# Design review: a minibinder against an Enterococcus PTS EIIA domain

The binder covers a patch of strands and loops on a PTS EIIA type-1 domain-containing protein from Enterococcus. Hydrophobic side chains and histidines share this surface with serine, threonine and several charged residues.

Target sequence: MLFSKKIKYIKAPATGTIIPIEQIPDTVFSAKMMGNGFAIANHNGKVYSPVTGIVQTIFSTKHAIVIKTKNGPDILIHMGIDTVDLNGVPFKLTVKNNQQIKTGDLLAVMDLAKLKEYDKEDMIIVILVDMQEGDILESFKIIEYGENVFRL

Starting binder, 76 residues: MEIEDVRELVGDRESRNEKDLYKIKDYFNMSEYYFKLYREAKENGDSEEIIDELLEKAQDYDLLYRVFLWAYKHGL

Backbone model:
Amino acid sequence: MLFSKKIKYIKAPATGTIIPIEQIPDTVFSAKMMGNGFAIANHNGKVYSPVTGIVQTIFSTKHAIVIKTKNGPDILIHMGIDTVDLNGVPFKLTVKNNQQIKTGDLLAVMDLAKLKEYDKEDMIIVILVDMQEGDILESFKIIEYGENVFRL
Amino acid sequence: MEIEDVRELVGDRESRNEKDLYKIKDYFNMSEYYFKLYREAKENGDSEEIIDELLEKAQDYDLLYRVFLWAYKHGL
Repeated sequence: MLFSKKIKYIKAPATGTIIPIEQIPDTVFSAKMMGNGFAIANHNGKVYSPVTGIVQTIFSTKHAIVIKTKNGPDILIHMGIDTVDLNGVPFKLTVKNNQQIKTGDLLAVMDLAKLKEYDKEDMIIVILVDMQEGDILESFKIIEYGENVFRL
Repeated sequence: MEIEDVRELVGDRESRNEKDLYKIKDYFNMSEYYFKLYREAKENGDSEEIIDELLEKAQDYDLLYRVFLWAYKHGL
């Protein structure tokens, strides 16, 4: 007999530095207009799933992914800032729509050199869609992907 | 909703990704479709399982509509 587990933590989607949502250099994110969340900076471009769920959709420009969770908020993963303008060039997805994924599965690889070439911020932003509750466990901590970073 | 309605809602933005405009339209229309089915199922006295499934689908498309609309309007 298997029980669904309620999501209590969001995992780090990358190895890097945890940035409080208020410090994201984009007002739309930092004002929590789409929901609460956090970012990872100083990473190596490999993006892993912070939750277990289903890839509900991938933006046509491949810079963002929406994940539907069973017992928690839906998750928006946004790769970089203003990266919609790059029409998918820096992003190689390793998942497709409707794919079942688990925490720690590789979702995408970001071409950080290309992002730097176009002068784009490359932080990975995680948004708990329409949810204002929860907090990061520790600001500016250096963390590995898959570690707990945000408590609901 | 038609694609022209979406363009009016988000404004004239020549540099925007046209594929996401059609996604906004499709998500809105799918959301409205499932809300209609949900209301009909309630009126017809369908099972709670059917009613809940229809509502969940309607809400899923509504969320996608709002996420894409908002992202498009704000250049995300």

The binder's helix 3 lies across target F59, V66 and V129, its helix 2 meets target T57, I58 and S60, and its terminal loop reaches target V28 and F29. All structures and binding outcomes here are computed, not measured. Each mutant is compared with the baseline, the best design so far, and mutations always refer to the binder.

## 1. F68M

Binder F68, on helix 3, rests against target T57 and F59. Flagging F68M as probably indistinguishable from the baseline in predicted binding. Methionine keeps the F59 contact and loses T57, suggesting that an aromatic ring is dispensable here. The baseline stays.

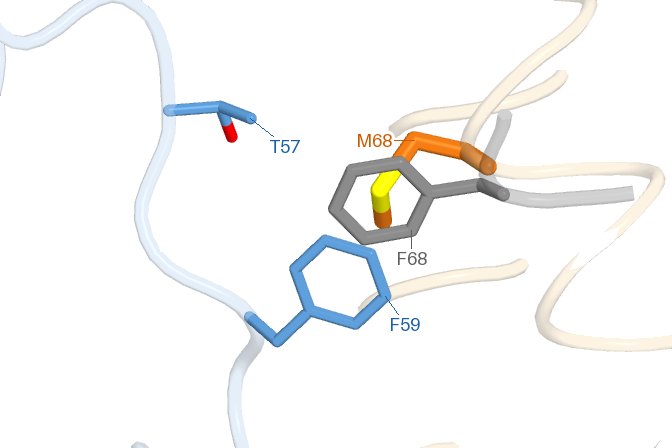
F68M beside target T57 and F59, with the old side chain gray, the new one orange and target residues blue. These views use one predicted model apiece and draw its polar contacts as dashes; only those that persist from model to model count as bonds in the text.

## 2. F68Y+H74I

Along with F68, this mutant changes binder H74, which touches target V28 from the end of helix 3. I'd call the pair a heavy loser for predicted binding. No reliable bound arrangement emerges. The added hydroxyl or the branched isoleucine may fit poorly, but their effects cannot be separated.

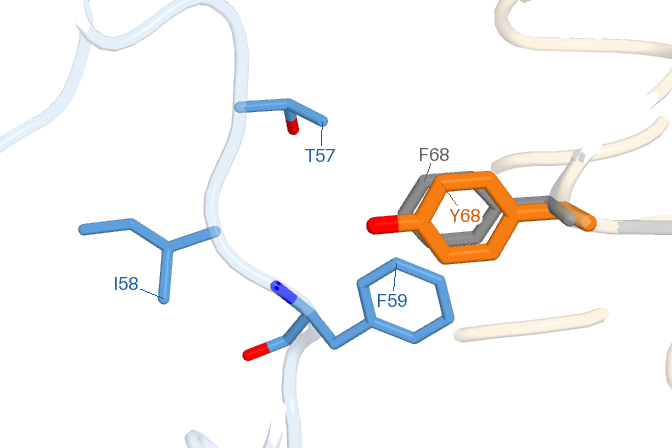
F68Y laid onto the earlier design's pose, near target T57, I58 and F59.

## 3. W70T

Binder W70, on helix 3, covers target V28, M33 and M34. Under W70T, predicted affinity goes up sharply. Threonine touches only M34, and binder N17 loses contact with target T61. Lost contacts do not explain a gain, though a smaller residue may let the helix seat more comfortably. W70T enters the baseline.

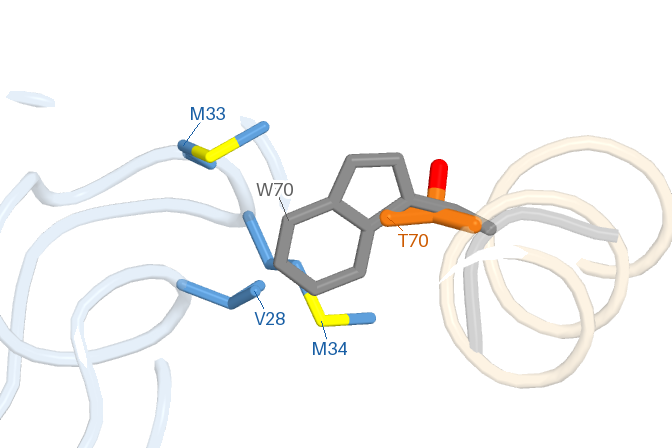
W70T beside target V28, M33 and M34.

## 4. A71W

Binder A71 points its methyl group from helix 3 toward target F59. A71W greatly weakens predicted binding. The binder can no longer be placed with confidence, likely because the rigid indole exceeds the available space.

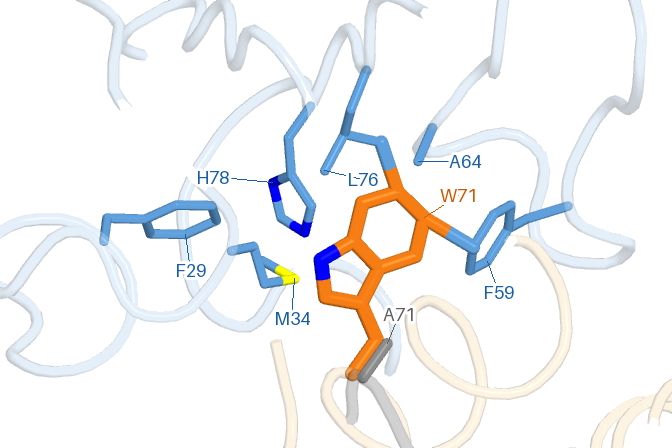
A71W among target F29, M34, F59, L76 and H78.

## 5. F68P+L76V

Binder F68 sits on target T57 and F59, while the binder's terminal L76 nestles against target V28 and F29. Flagging this pair as probably far looser than the baseline in the prediction. Its placement is uncertain. Proline could distort helix 3, and valine may lack leucine's reach.

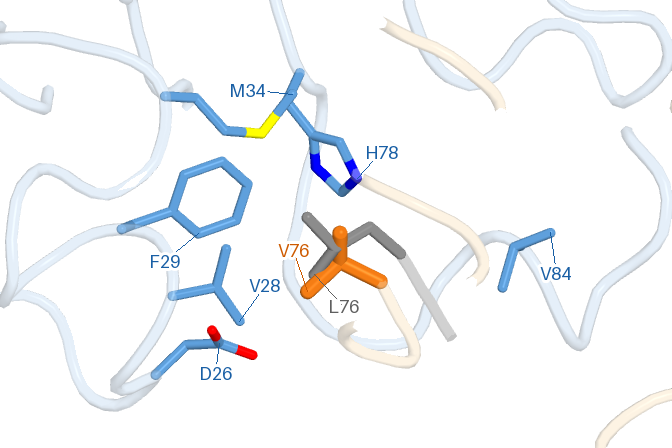
L76V laid onto the earlier design's pose, near target V28, F29 and H78.

## 6. L63E+L76E

Binder L63, on helix 3, touches target D74 and V129, and binder L76 touches target V28 and F29. I'd call these mutations a major loser for modelled binding. No dependable complex is predicted. Plausibly, one glutamate is repelled by target D74 and the other is poorly solvated against hydrophobic side chains.

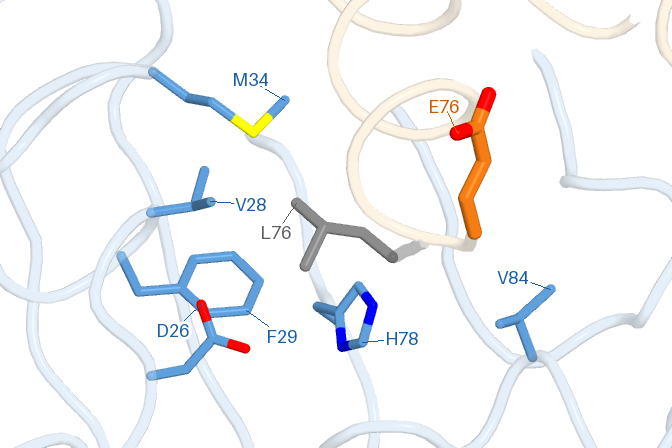
L76E laid onto the earlier design's pose, near target D26, V28 and F29.

## 7. K23I+A71I

Binder K23, on helix 2, hydrogen-bonds to the backbone of target I58, and binder A71 touches target F59. Under K23I+A71I, computed affinity rises substantially, and both mutations enter the baseline.

Binder I23 has no consistent partner, whereas I71 reaches target M34, F59, L76, H78 and V84. Nearby, binder Y72 gains target F59 and V84, and binder V67 trades target M34 for target L76. Binder K19 loses its contact with target S60, and binder D20 its bond to that residue's backbone. Isoleucine filling a hydrophobic pocket too small for tryptophan is the likeliest explanation, although neither mutation is tested alone.

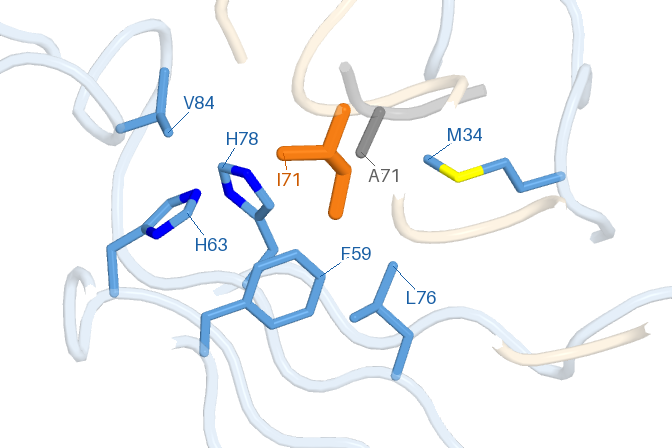
A71I among target M34, F59, L76, H78 and V84.

## 8. R16Y+I23K

Neither binder R16, in a loop, nor I23 holds a steady contact with the target. I'd call R16Y+I23K a winner for predicted binding, and it becomes the baseline.

Binder Y16 only grazes target V84 and D85. The restored K23 hydrogen-bonds to target S60 and the I58 backbone, while binder N17 settles against target S60 and T61 and bonds to N87. A better-connected polar edge may account for the gain, with either mutation contributing.

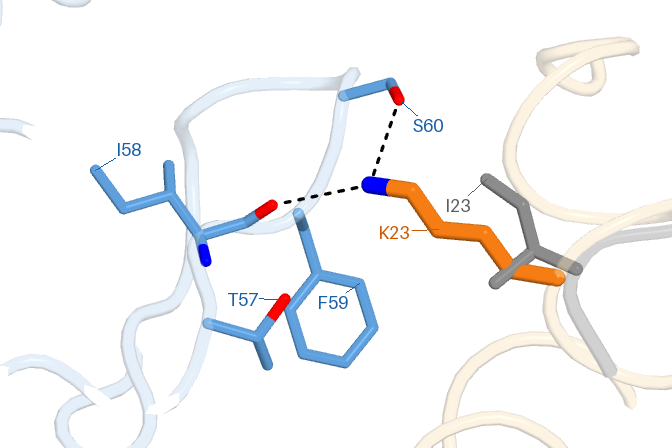
I23K beside target T57, I58, F59 and S60.

## 9. F68M+H74N

Binder F68 meets target T57 and F59, and binder H74 meets target V28. Flagging the pair as probably level with the baseline in modelled binding. Methionine retains F59 and asparagine retains V28, which may suffice, even though binder V67 loses target F59 and binder I71 loses target V84. Neither mutation is kept.

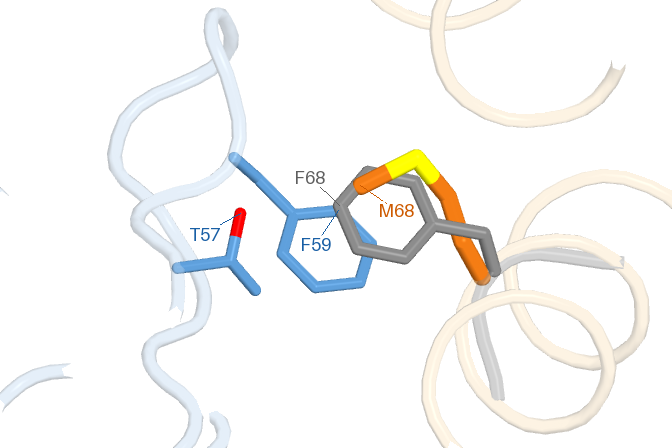
F68M beside target T57 and F59.

## 10. K23M+F68M

Binder K23 bonds to target I58 and S60, and binder F68 lies on target T57 and F59. I'd call this mutant neutral for predicted binding, so the baseline stands.

Binder M23 merely brushes target T57, I58 and S60, and binder N17 loses S60. Binder M68 keeps target F59, with the same losses at binder V67 and I71 as in mutant 9. The lysine's hydrogen bonds appear dispensable, which cautions against crediting them for mutant 8.

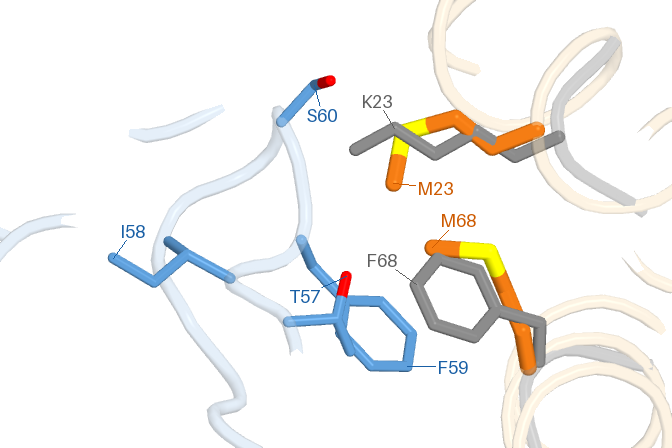
K23M and F68M beside target T57, I58, F59 and S60.

## 11. F68M+L76Y

F68M now accompanies a change at binder L76, whose side chain touches target V28 and F29 and whose backbone bonds to that of target D82 and T83. Under this pair, predicted affinity drops steeply.

Tyrosine hydrogen-bonds to target D26 and contacts V28, F29 and H78, while its backbone bonding moves to target V84. Binder M68, V67 and I71 behave as in mutant 9. Since F68M has been tolerated, suspicion falls on the tyrosine, which may displace the terminus.

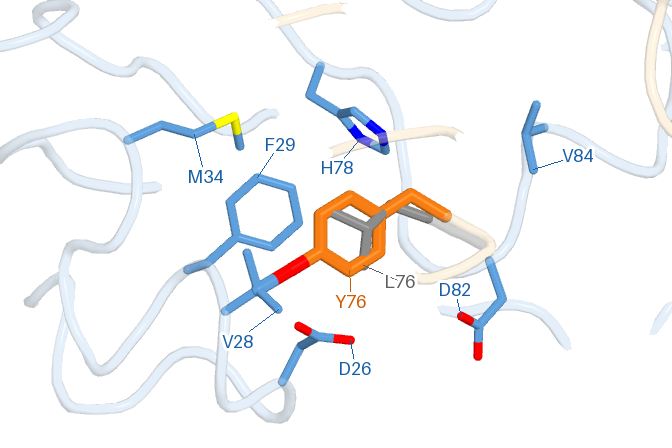
L76Y among target D26, V28, F29, H78, D82 and V84.

## 12. H74N

Binder H74, which leans on target V28, now changes alone. H74N has no appreciable effect on predicted binding and is not kept. Asparagine makes the same contact, so the imidazole ring seems unnecessary.

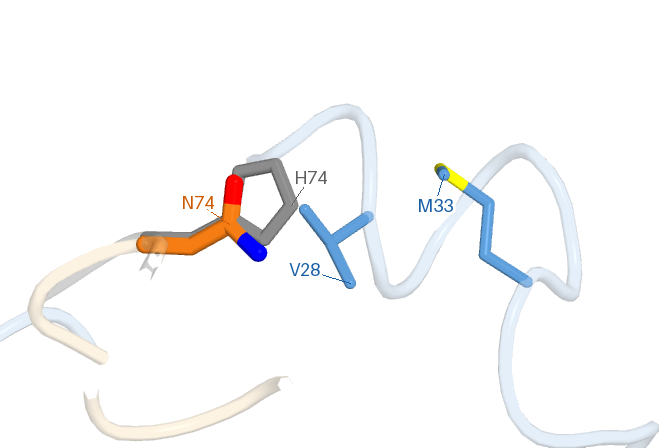
H74N beside target V28 and M33.

## 13. D20H+V67L

Binder D20, on helix 2, touches target F59 and bonds to the side chain and backbone of S60. Binder V67, on helix 3, fits against target F59, L76 and V129. Flagging D20H+V67L as probably much looser than the baseline, as modelled.

Histidine touches only target T61, and leucine shifts to target M34, V66 and V129. Binder N17 loses its packing, and binder K23 its bond to target I58. Disrupted hydrogen bonding, extra bulk in the core, or both could be responsible.

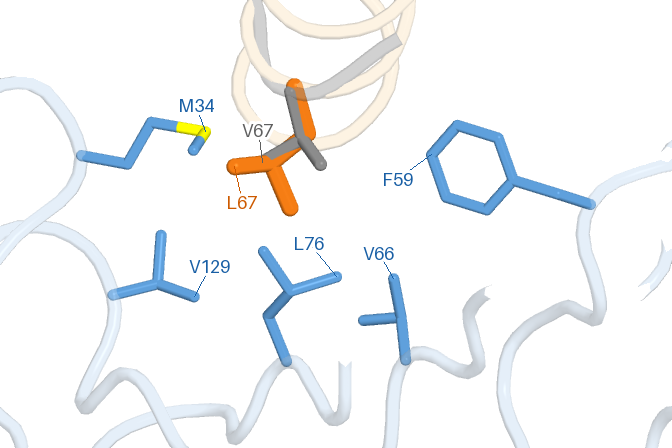
V67L among target M34, F59, V66, L76 and V129.

## 14. D20K+L76K

Binder D20 bonds to target S60, and binder L76 rests on target V28 and F29. I'd call the double lysine a loser by a wide margin for predicted binding. The binder sits differently, with K20 lacking a stable partner and K76 meeting target D74 and the G72 backbone. Giving up a polar and a hydrophobic anchor together probably undermines the original arrangement.

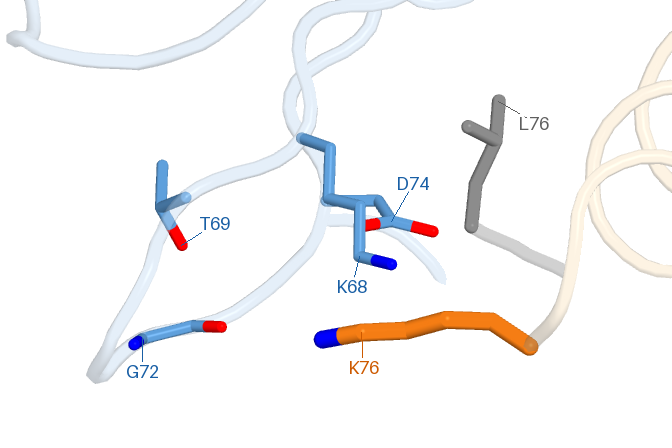
L76K near target G72 and D74, with the old binder laid onto the new pose.

## 15. L63E+G75L

Binder L63 contacts target D74 and V129, while binder G75, in the terminal loop, skims target D82 and V84. Under L63E+G75L, expected affinity goes down.

Glutamate keeps the old contacts but brings negative charge close to target D74 and D130. Binder L75 lies against target V84, and binder L76 gains target H78. Repulsion may outweigh the added packing, though losing glycine's flexibility could also matter.

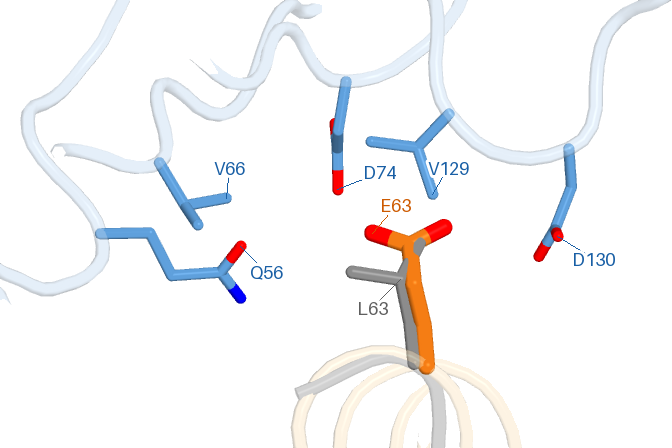
L63E near target D74, V129 and D130.

## 16. L76Y

Binder L76, seated on target V28 and F29, is the only residue changed. L76Y severely weakens computed binding. Tyrosine keeps both contacts and adds hydrogen bonds to target D26, V28 and H63, but its backbone pairing slides from target D82 and T83 to T83 and V84. This mutation is enough for a large loss, perhaps because the ring pushes the terminus out of register.

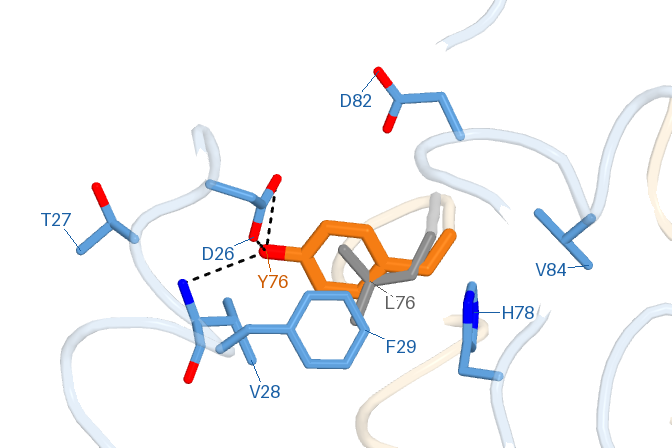
L76Y among target D26, V28, F29, D82 and V84.

## 17. I71E+Y72I

Binder I71 occupies the pocket of target M34, F59, L76, H78 and V84, and its helix neighbour Y72 covers target F59 and V84. Flagging the pair as probably looser than the baseline in the prediction.

Glutamate keeps F59 and hydrogen-bonds to target H63 and H78. Binder I72 scarcely reaches target V84, and binder N17 loses target S60. The new bonds apparently fail to repay the hydrophobic packing lost at both positions.

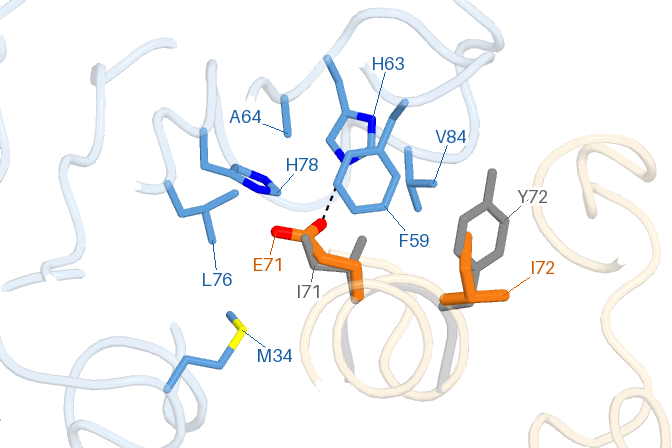
I71E and Y72I among target F59, H63, H78 and V84.

## 18. K23M+L76Y

Binder K23 bonds to target I58 and S60, and binder L76 touches target V28 and F29. I'd call this combination a heavy loser for predicted binding. Methionine only grazes target T57 and S60. Tyrosine again bonds to target D26 and pairs its backbone with target T83 and V84. Given mutant 16, L76Y is the likely cause.

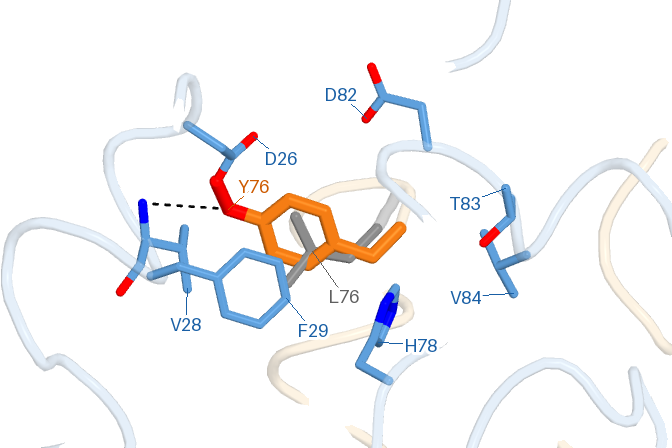
L76Y among target D26, V28, F29, T83 and V84.

## 19. L63K

Binder L63 lies against target D74 and V129. Under L63K, predicted affinity holds steady, and the baseline is unchanged. Lysine preserves both contacts and forms a salt bridge with D74, whose benefit may be offset by the cost of desolvating the charges.

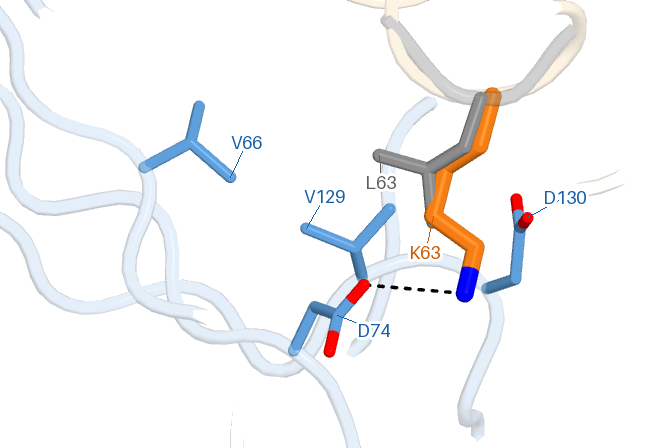
L63K near target V66, D74, V129 and D130.

## The best design and what the target wants

The best design is mutant 8, which carries R16Y+W70T+A71I relative to the start and is predicted to bind far better.

Final sequence: MEIEDVRELVGDRESYNEKDLYKIKDYFNMSEYYFKLYREAKENGDSEEIIDELLEKAQDYDLLYRVFLTIYKHGL

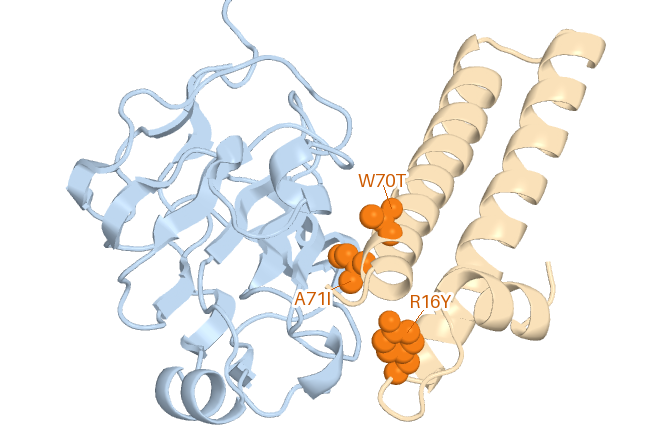
The final complex, with the target pale blue, the binder pale orange and side chains that differ from the start as orange spheres.

The predictions favor a closely fitted hydrophobic core around target F59, built from binder V67, F68, I71 and Y72. Size appears to matter: position 71 suits isoleucine but not tryptophan, and position 70 does much better with threonine than tryptophan. Position 68 accepts methionine, and position 74 accepts asparagine. At binder position 76, they favor leucine against target V28 and F29, with its backbone paired to target D82 and T83. Tyrosine there fares badly despite its extra hydrogen bonds.

At the edges, the favored design keeps polar binder N17 and D20 beside target S60, while position 23 is more permissive. Binder position 63 takes leucine or lysine near target D74. Salt bridges from binder E56 and D60 to target K68, and from binder R66 to target D130, are present but untested.

On the less certain evidence of paired mutations, the predictions discourage glutamate at binder positions 63 and 71, proline or tyrosine at 68, charge or valine at 76, and replacing D20 or V67.